The starting design is a nanobody modelled against a ribbon-helix-helix CopG domain-containing protein from an unclassified Frankia. Residues are numbered sequentially along each chain, not by an antibody scheme.

Target: MPDYTRLTVNINSETAAALKEIAERRGISYTEAVRRAVAILKLVEDETQKGHTIQINEGKRVRDIVLVA

Starting nanobody: EVQLQASGGGFVQPGGSLRLSCAASGYTGSIIIMGWFRQAPGKEREFVSAINLRGGGRTYYADSVKGRFTISRDNSKNTVYLQMNSLRAEDTATYYCAPFELEGYFLFVDTDDYWGQGTQVTVSS

The predicted pose of the binder on its target:
């Protein structure tokens, strides 16, 4: 088994509600939802650092997205 | 229909300054956020800066321009300004203004849509 690190953080009600919604929709734990959220955040950060853009492609329409601070 | 007109580009030496303007006309009532992206030949388009036209006017900047560029608004003229200081060769690009949407931690912009010809900024010695 991999080692685990316990983290205690304060999050606002909007973030907590989003985690609950995603966890319920996917049938996963809050821990797994956080793990997936961090993986996506790291992907976005790493690709942006390389000068790449992140896009939503709807076929005939493409939108650039920017993660804001 | 809304129309956006970017202007204020030009030639400038490294370390120089320029001020871009983006004037909105037509049916502008639904625009909440306006901002800028840029593209140099052979490069991908890049977000530069945006400002919320409502409330306290929250601003957003790409890391590459933070501290050098300042975005501002004049709501009475439906105009957004980009003050560009300490310009560098890598700032050379065509600058386009466009409406943006904010959802959560993300700004969205349709960079494939037509927002005009943009305005050319060239930084060269």

All structures and outcomes described here are computed, and none has been measured. The binder's CDR3 lies along a strand near the target's C-terminus, where V109, L107 and Y105 form backbone hydrogen bonds with target D64, V66 and V68. Binder F106 and F108 pack on target I65 and its hydrophobic neighbours, while E101 and D110 form salt bridges with target R63 and R61.

Outside CDR3, binder R45 pairs with target D64, F47 and Y60 rest on target V66 and V68, and R58 reaches the backbone of target A69. Each candidate is compared with the template, the best design up to that point.

## Candidate 1

Y105S, in CDR3, is predicted to be neutral, so the template stays. The backbone hydrogen bond moves from target V68 to A69, and binder E101 and E103 gain salt bridges with target R61 and R63. The tyrosine ring appears to contribute little.

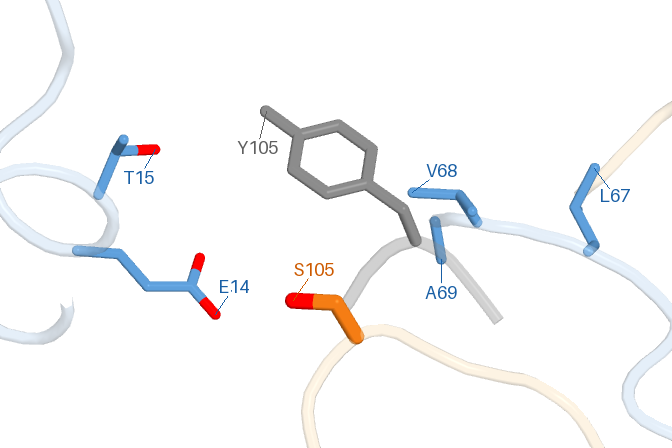
Y105S near target V68 and A69, with the old side chain gray, the new one orange and target residues blue. In every panel, a dashed line is a polar contact in that particular model; some don't hold up in repeat predictions, and the text doesn't count them.

## Candidate 2

I32V leaves predicted binding unchanged and is not kept. Neither side chain at this CDR1 position makes lasting contact with the target, which probably explains why losing a methyl group goes unnoticed.

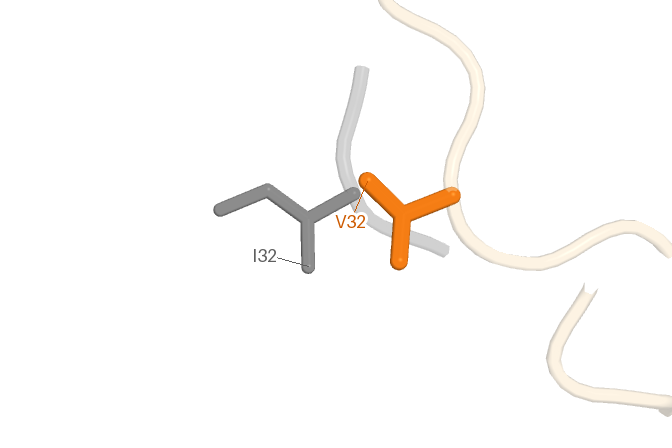
I32V, with no target residue close enough to be drawn.

## Candidate 3

With Y105W, predicted binding is stronger, and this design becomes the template. Where tyrosine made a backbone bond to target V68, tryptophan packs on the target helix at E14, T15 and A18 and hydrogen-bonds to E14.

Binder L107 shifts from target V68 to V66, while Y60 and F108 lose contact with target V68 and I56. Binder E101 and E103 gain the salt bridges also seen with serine, so the indole's reach to the helix is the likelier source of the gain.

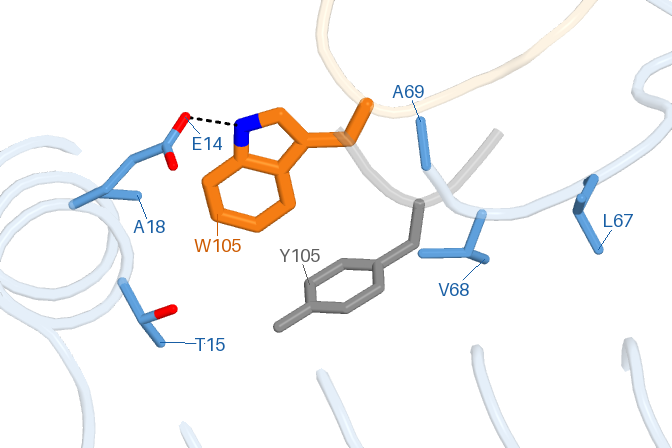
Y105W with target E14, T15, A18 and V68.

## Candidate 4

T111V is predicted to be harmless but brings no gain, and the template stands. Valine loses the hydroxyl's hydrogen bond to target V62 but keeps the backbone bond and packs on V62, R63 and D64. The hydroxyl seems dispensable.

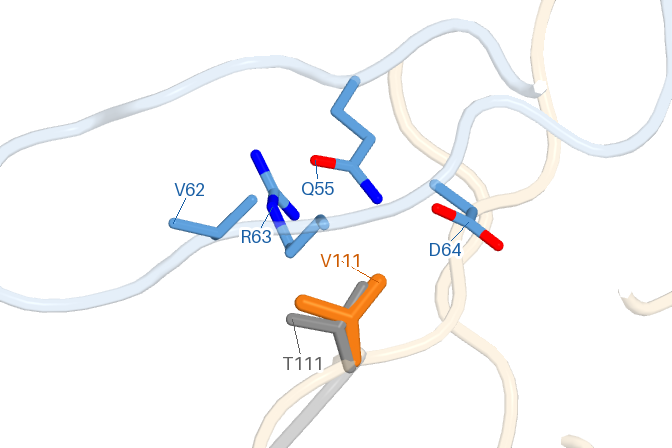
T111V beside target V62, R63 and D64.

## Candidate 5

E101D leaves the modelled interaction about the same and is not adopted. The shorter acid still forms salt bridges with target R61 and R63, suggesting that charge matters more here than length.

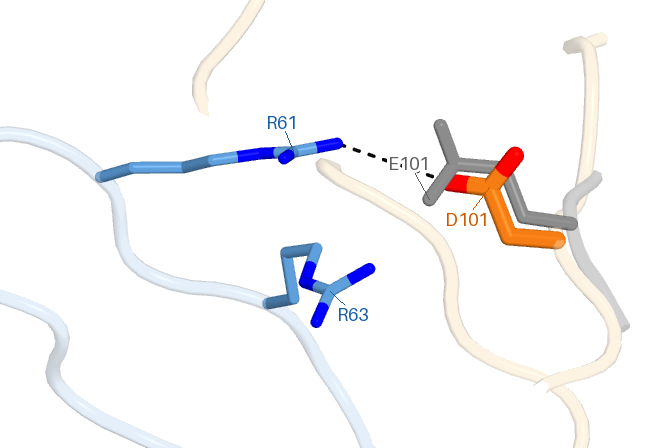
E101D with target R61 and R63.

## Candidate 6

W105D is predicted to be deleterious, so tryptophan stays. Aspartate gives up the helix contacts and only grazes target V68, although binder Y60 and L107 return to that valine. A short acid probably cannot replace the ring's packing and may be unwelcome near target E14.

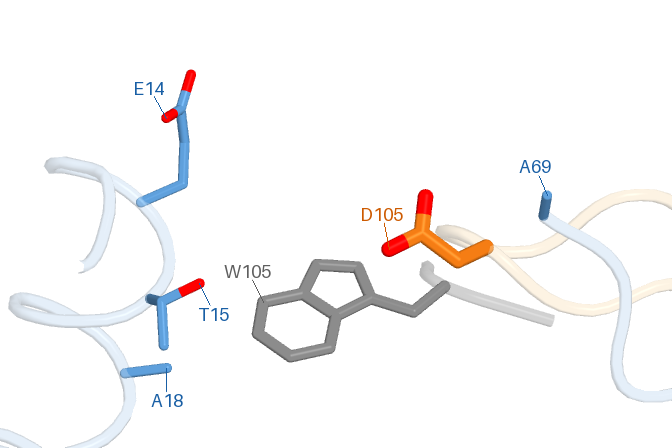
W105D with target E14, T15 and A18.

## Candidate 7

F106Q+V109I makes predicted binding far weaker, and both edits are dropped. In the template, F106 packs on target I65 and V68, and V109 pairs with the backbone of target D64. The candidate cannot be placed reliably, so its contacts are unknown. A polar glutamine on a hydrophobic patch is a plausible cause, but the edits are not separated.

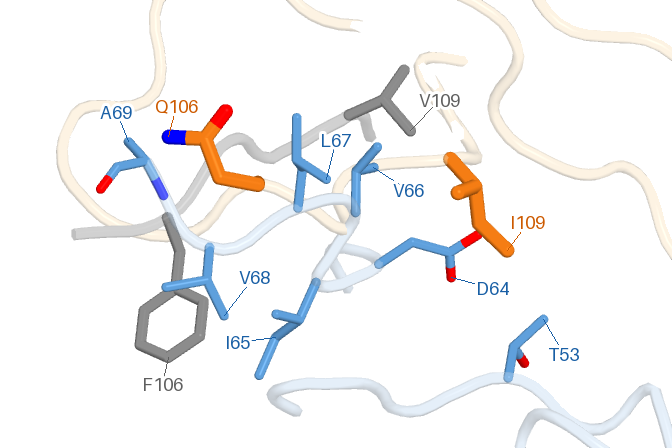
F106Q+V109I laid onto the template's pose, near target D64, I65 and V68.

## Candidate 8

The modelled interaction gets weaker with W105M, which is discarded. Methionine packs on target L67 and makes a backbone bond to V68, but leaves the helix. Binder E103 also loses its salt bridge with target R63. Hydrophobicity alone does not seem to substitute for the broad indole.

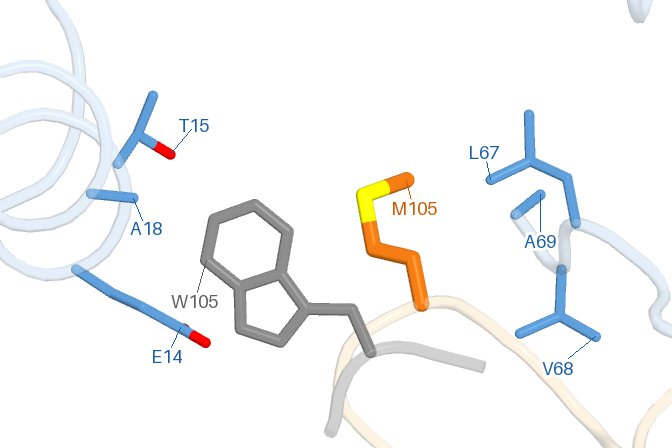
W105M with target E14, T15, A18, L67 and V68.

## Candidate 9

E101A is predicted to be harmful, and glutamate is retained. Alanine loses the salt bridges with target R61 and R63, and renewed packing of binder Y60 and L107 on target V68 does not compensate. Since aspartate is tolerated, the missing charge is the likely cause.

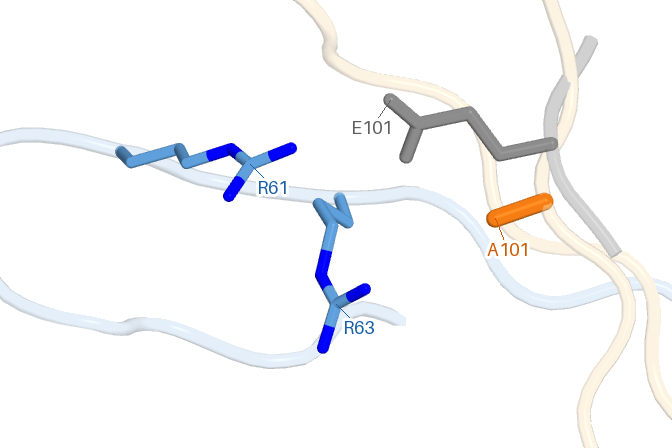
E101A with target R61 and R63.

## Candidate 10

F106W+V109Y is predicted to be beneficial, and both edits enter the template. W106 covers target I65, V66 and L67, where phenylalanine touched I65 and V68. Y109 keeps the backbone bond and packing at target D64 and adds a further hydrogen bond to it.

Binder W105 gains a backbone bond to target V68, on which Y60 and L107 also pack again. The larger rings plausibly cover the strand more fully, but neither edit can be credited alone.

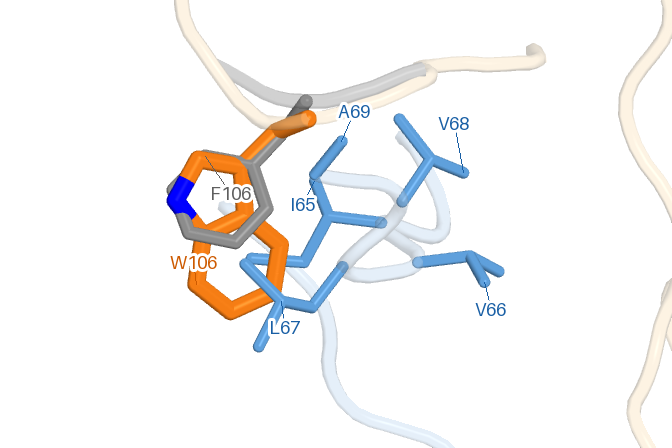
F106W with target I65, V66 and L67.

## Candidate 11

With W106L, predicted binding is far weaker, so the template is unchanged. Tryptophan spanned target I65 to L67, whereas the leucine design has no dependable modelled position. Leucine is also hydrophobic, which suggests that this site needs a large, flat ring.

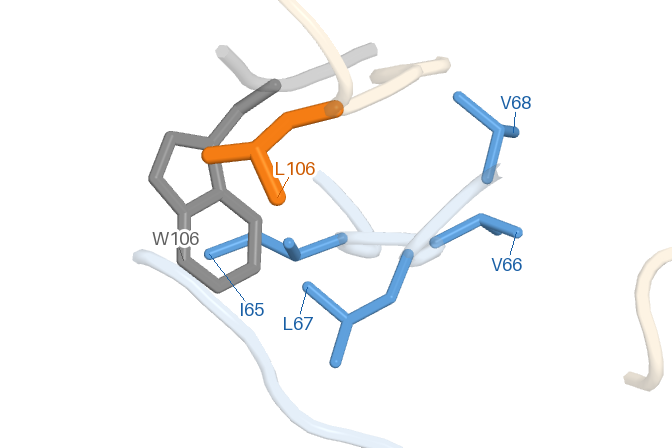
W106L with target I65, V66 and L67.

## Candidate 12

E101W is predicted to be strongly deleterious and is set aside. Tryptophan makes no persistent contact in place of the salt bridges with target R61 and R63, and binder E103 loses its own bridge to R63. Bulk appears to be no replacement for an acid and may disturb the neighbouring loop.

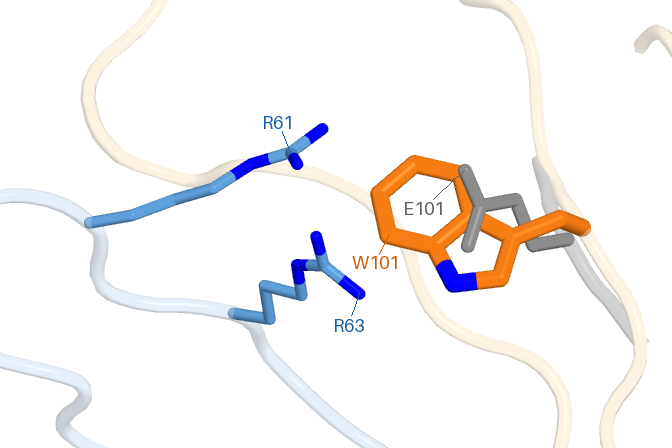
E101W with target R61 and R63.

## Candidate 13

The modelled interaction gets stronger with E103R, which is carried forward. This CDR3 position trades a salt bridge with target R63 for one with E58, in a target loop. Arginine sits close to the like charge of R63, and binder E101 loses its bridge to target R61. Reaching E58 apparently outweighs both costs.

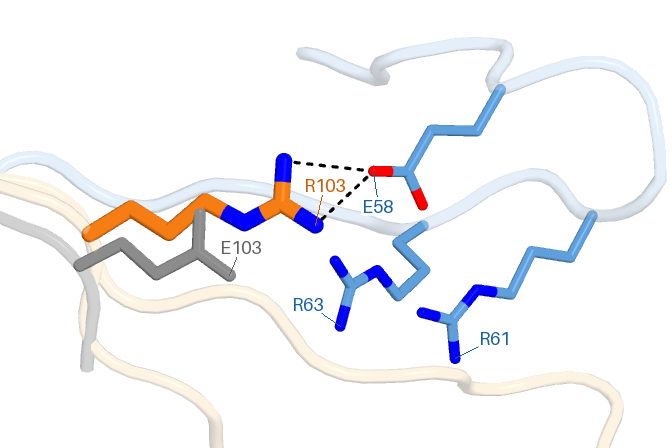
E103R with target E58, R61 and R63.

## Candidate 14

F108V weakens predicted binding and is not kept. Valine still packs on target R63 and I65 but no longer reaches I56 on another strand. It is probably too short to span this surface.

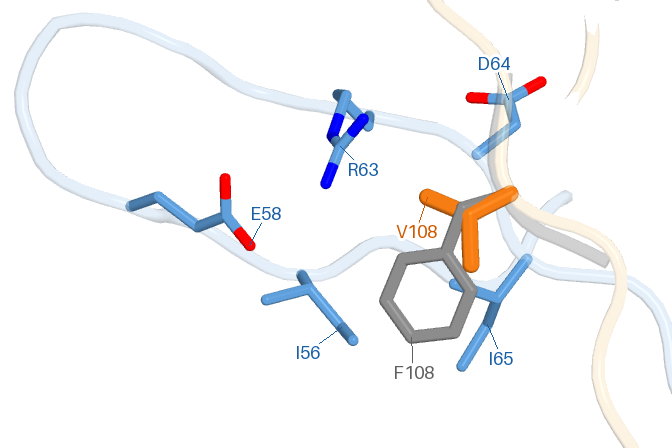
F108V with target I56, R63 and I65.

## Candidate 15

R103N is predicted to be very harmful, so arginine remains. Asparagine removes the like charge beside target R63, but it loses the bridge to E58 and finds no stable partner. Both glutamate and arginine form salt bridges from here, which a short, neutral amide cannot do.

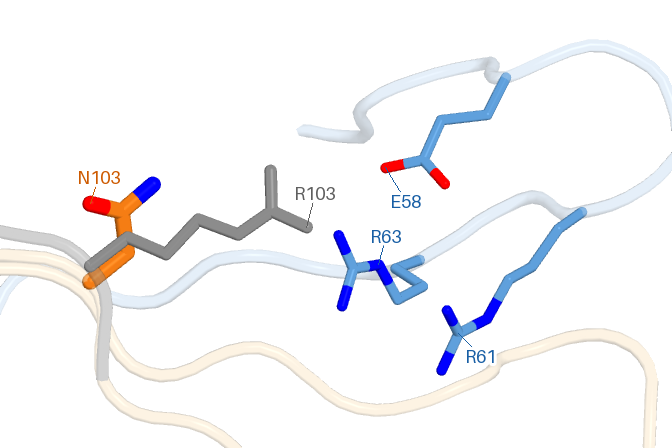
R103N with target E58, R61 and R63.

## Candidate 16

T111R is predicted to be neutral, and threonine stays. In this template it only brushes target D64, and arginine makes no lasting contact despite that nearby acid. The position appears peripheral.

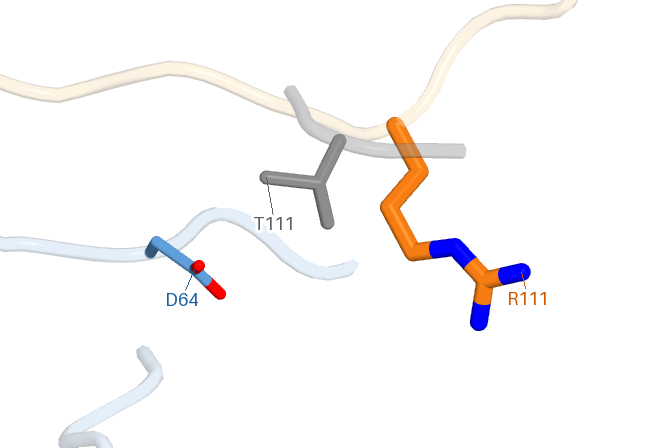
T111R near target D64.

## Candidate 17

Predicted binding is far weaker with L107R+Y109N, and the pair is dropped. In the template these residues bond to the backbone of target V66 and D64 and pack on V68 and D64. The candidate's placement is too uncertain to assign contacts. A charge beside the valines or the loss of the tyrosine ring could each be responsible.

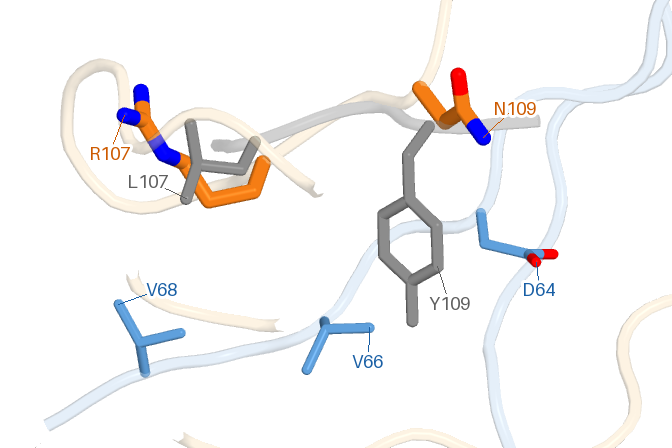
L107R+Y109N laid onto the template's pose, near target D64, V66 and V68.

## Candidate 18

F108M is predicted to be deleterious, leaving phenylalanine in place. Like valine, methionine keeps target R63 and I65 but loses I56. New contacts from binder E44 to target T53 and from D110 to target R61 do not make up for it, suggesting that the ring's shape matters.

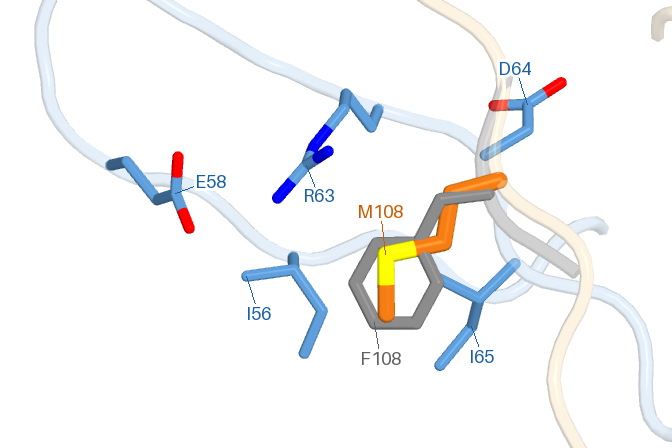
F108M with target I56, R63 and I65.

## The final design

The best design is candidate 13, carrying E103R+Y105W+F106W+V109Y. Its predicted binding is far stronger than that of the starting design, and its interface is modelled with moderate confidence.

Final nanobody: EVQLQASGGGFVQPGGSLRLSCAASGYTGSIIIMGWFRQAPGKEREFVSAINLRGGGRTYYADSVKGRFTISRDNSKNTVYLQMNSLRAEDTATYYCAPFELRGWWLFYDTDDYWGQGTQVTVSS

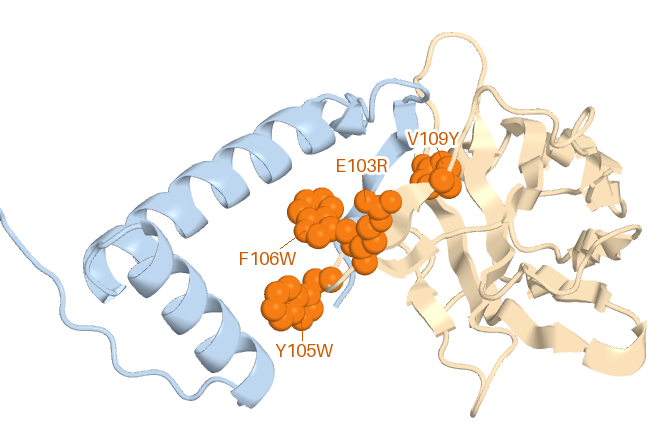
The final complex, with the target pale blue, the binder pale orange and the changed side chains as orange spheres.

The predictions favor a CDR3 that pairs its backbone with target D64, V66 and V68 and covers the surrounding surface with aromatic rings. Binder W105 reaches the target helix, W106 lies over target I65 to L67, and F108 spans target I56, R63 and I65. L107 and Y109 complete this stretch, although their separate contributions are unresolved.

Beside this core, the predictions favor an acid at binder position 101 facing target R63 and an arginine at 103 reaching target E58. Binder positions 32 and 111 tolerate the edits tried without gain. The changes to avoid are replacing the rings at 105, 106 or 108 with non-aromatic side chains, removing the charge at 101 or 103, and making 107 and 109 strongly polar together.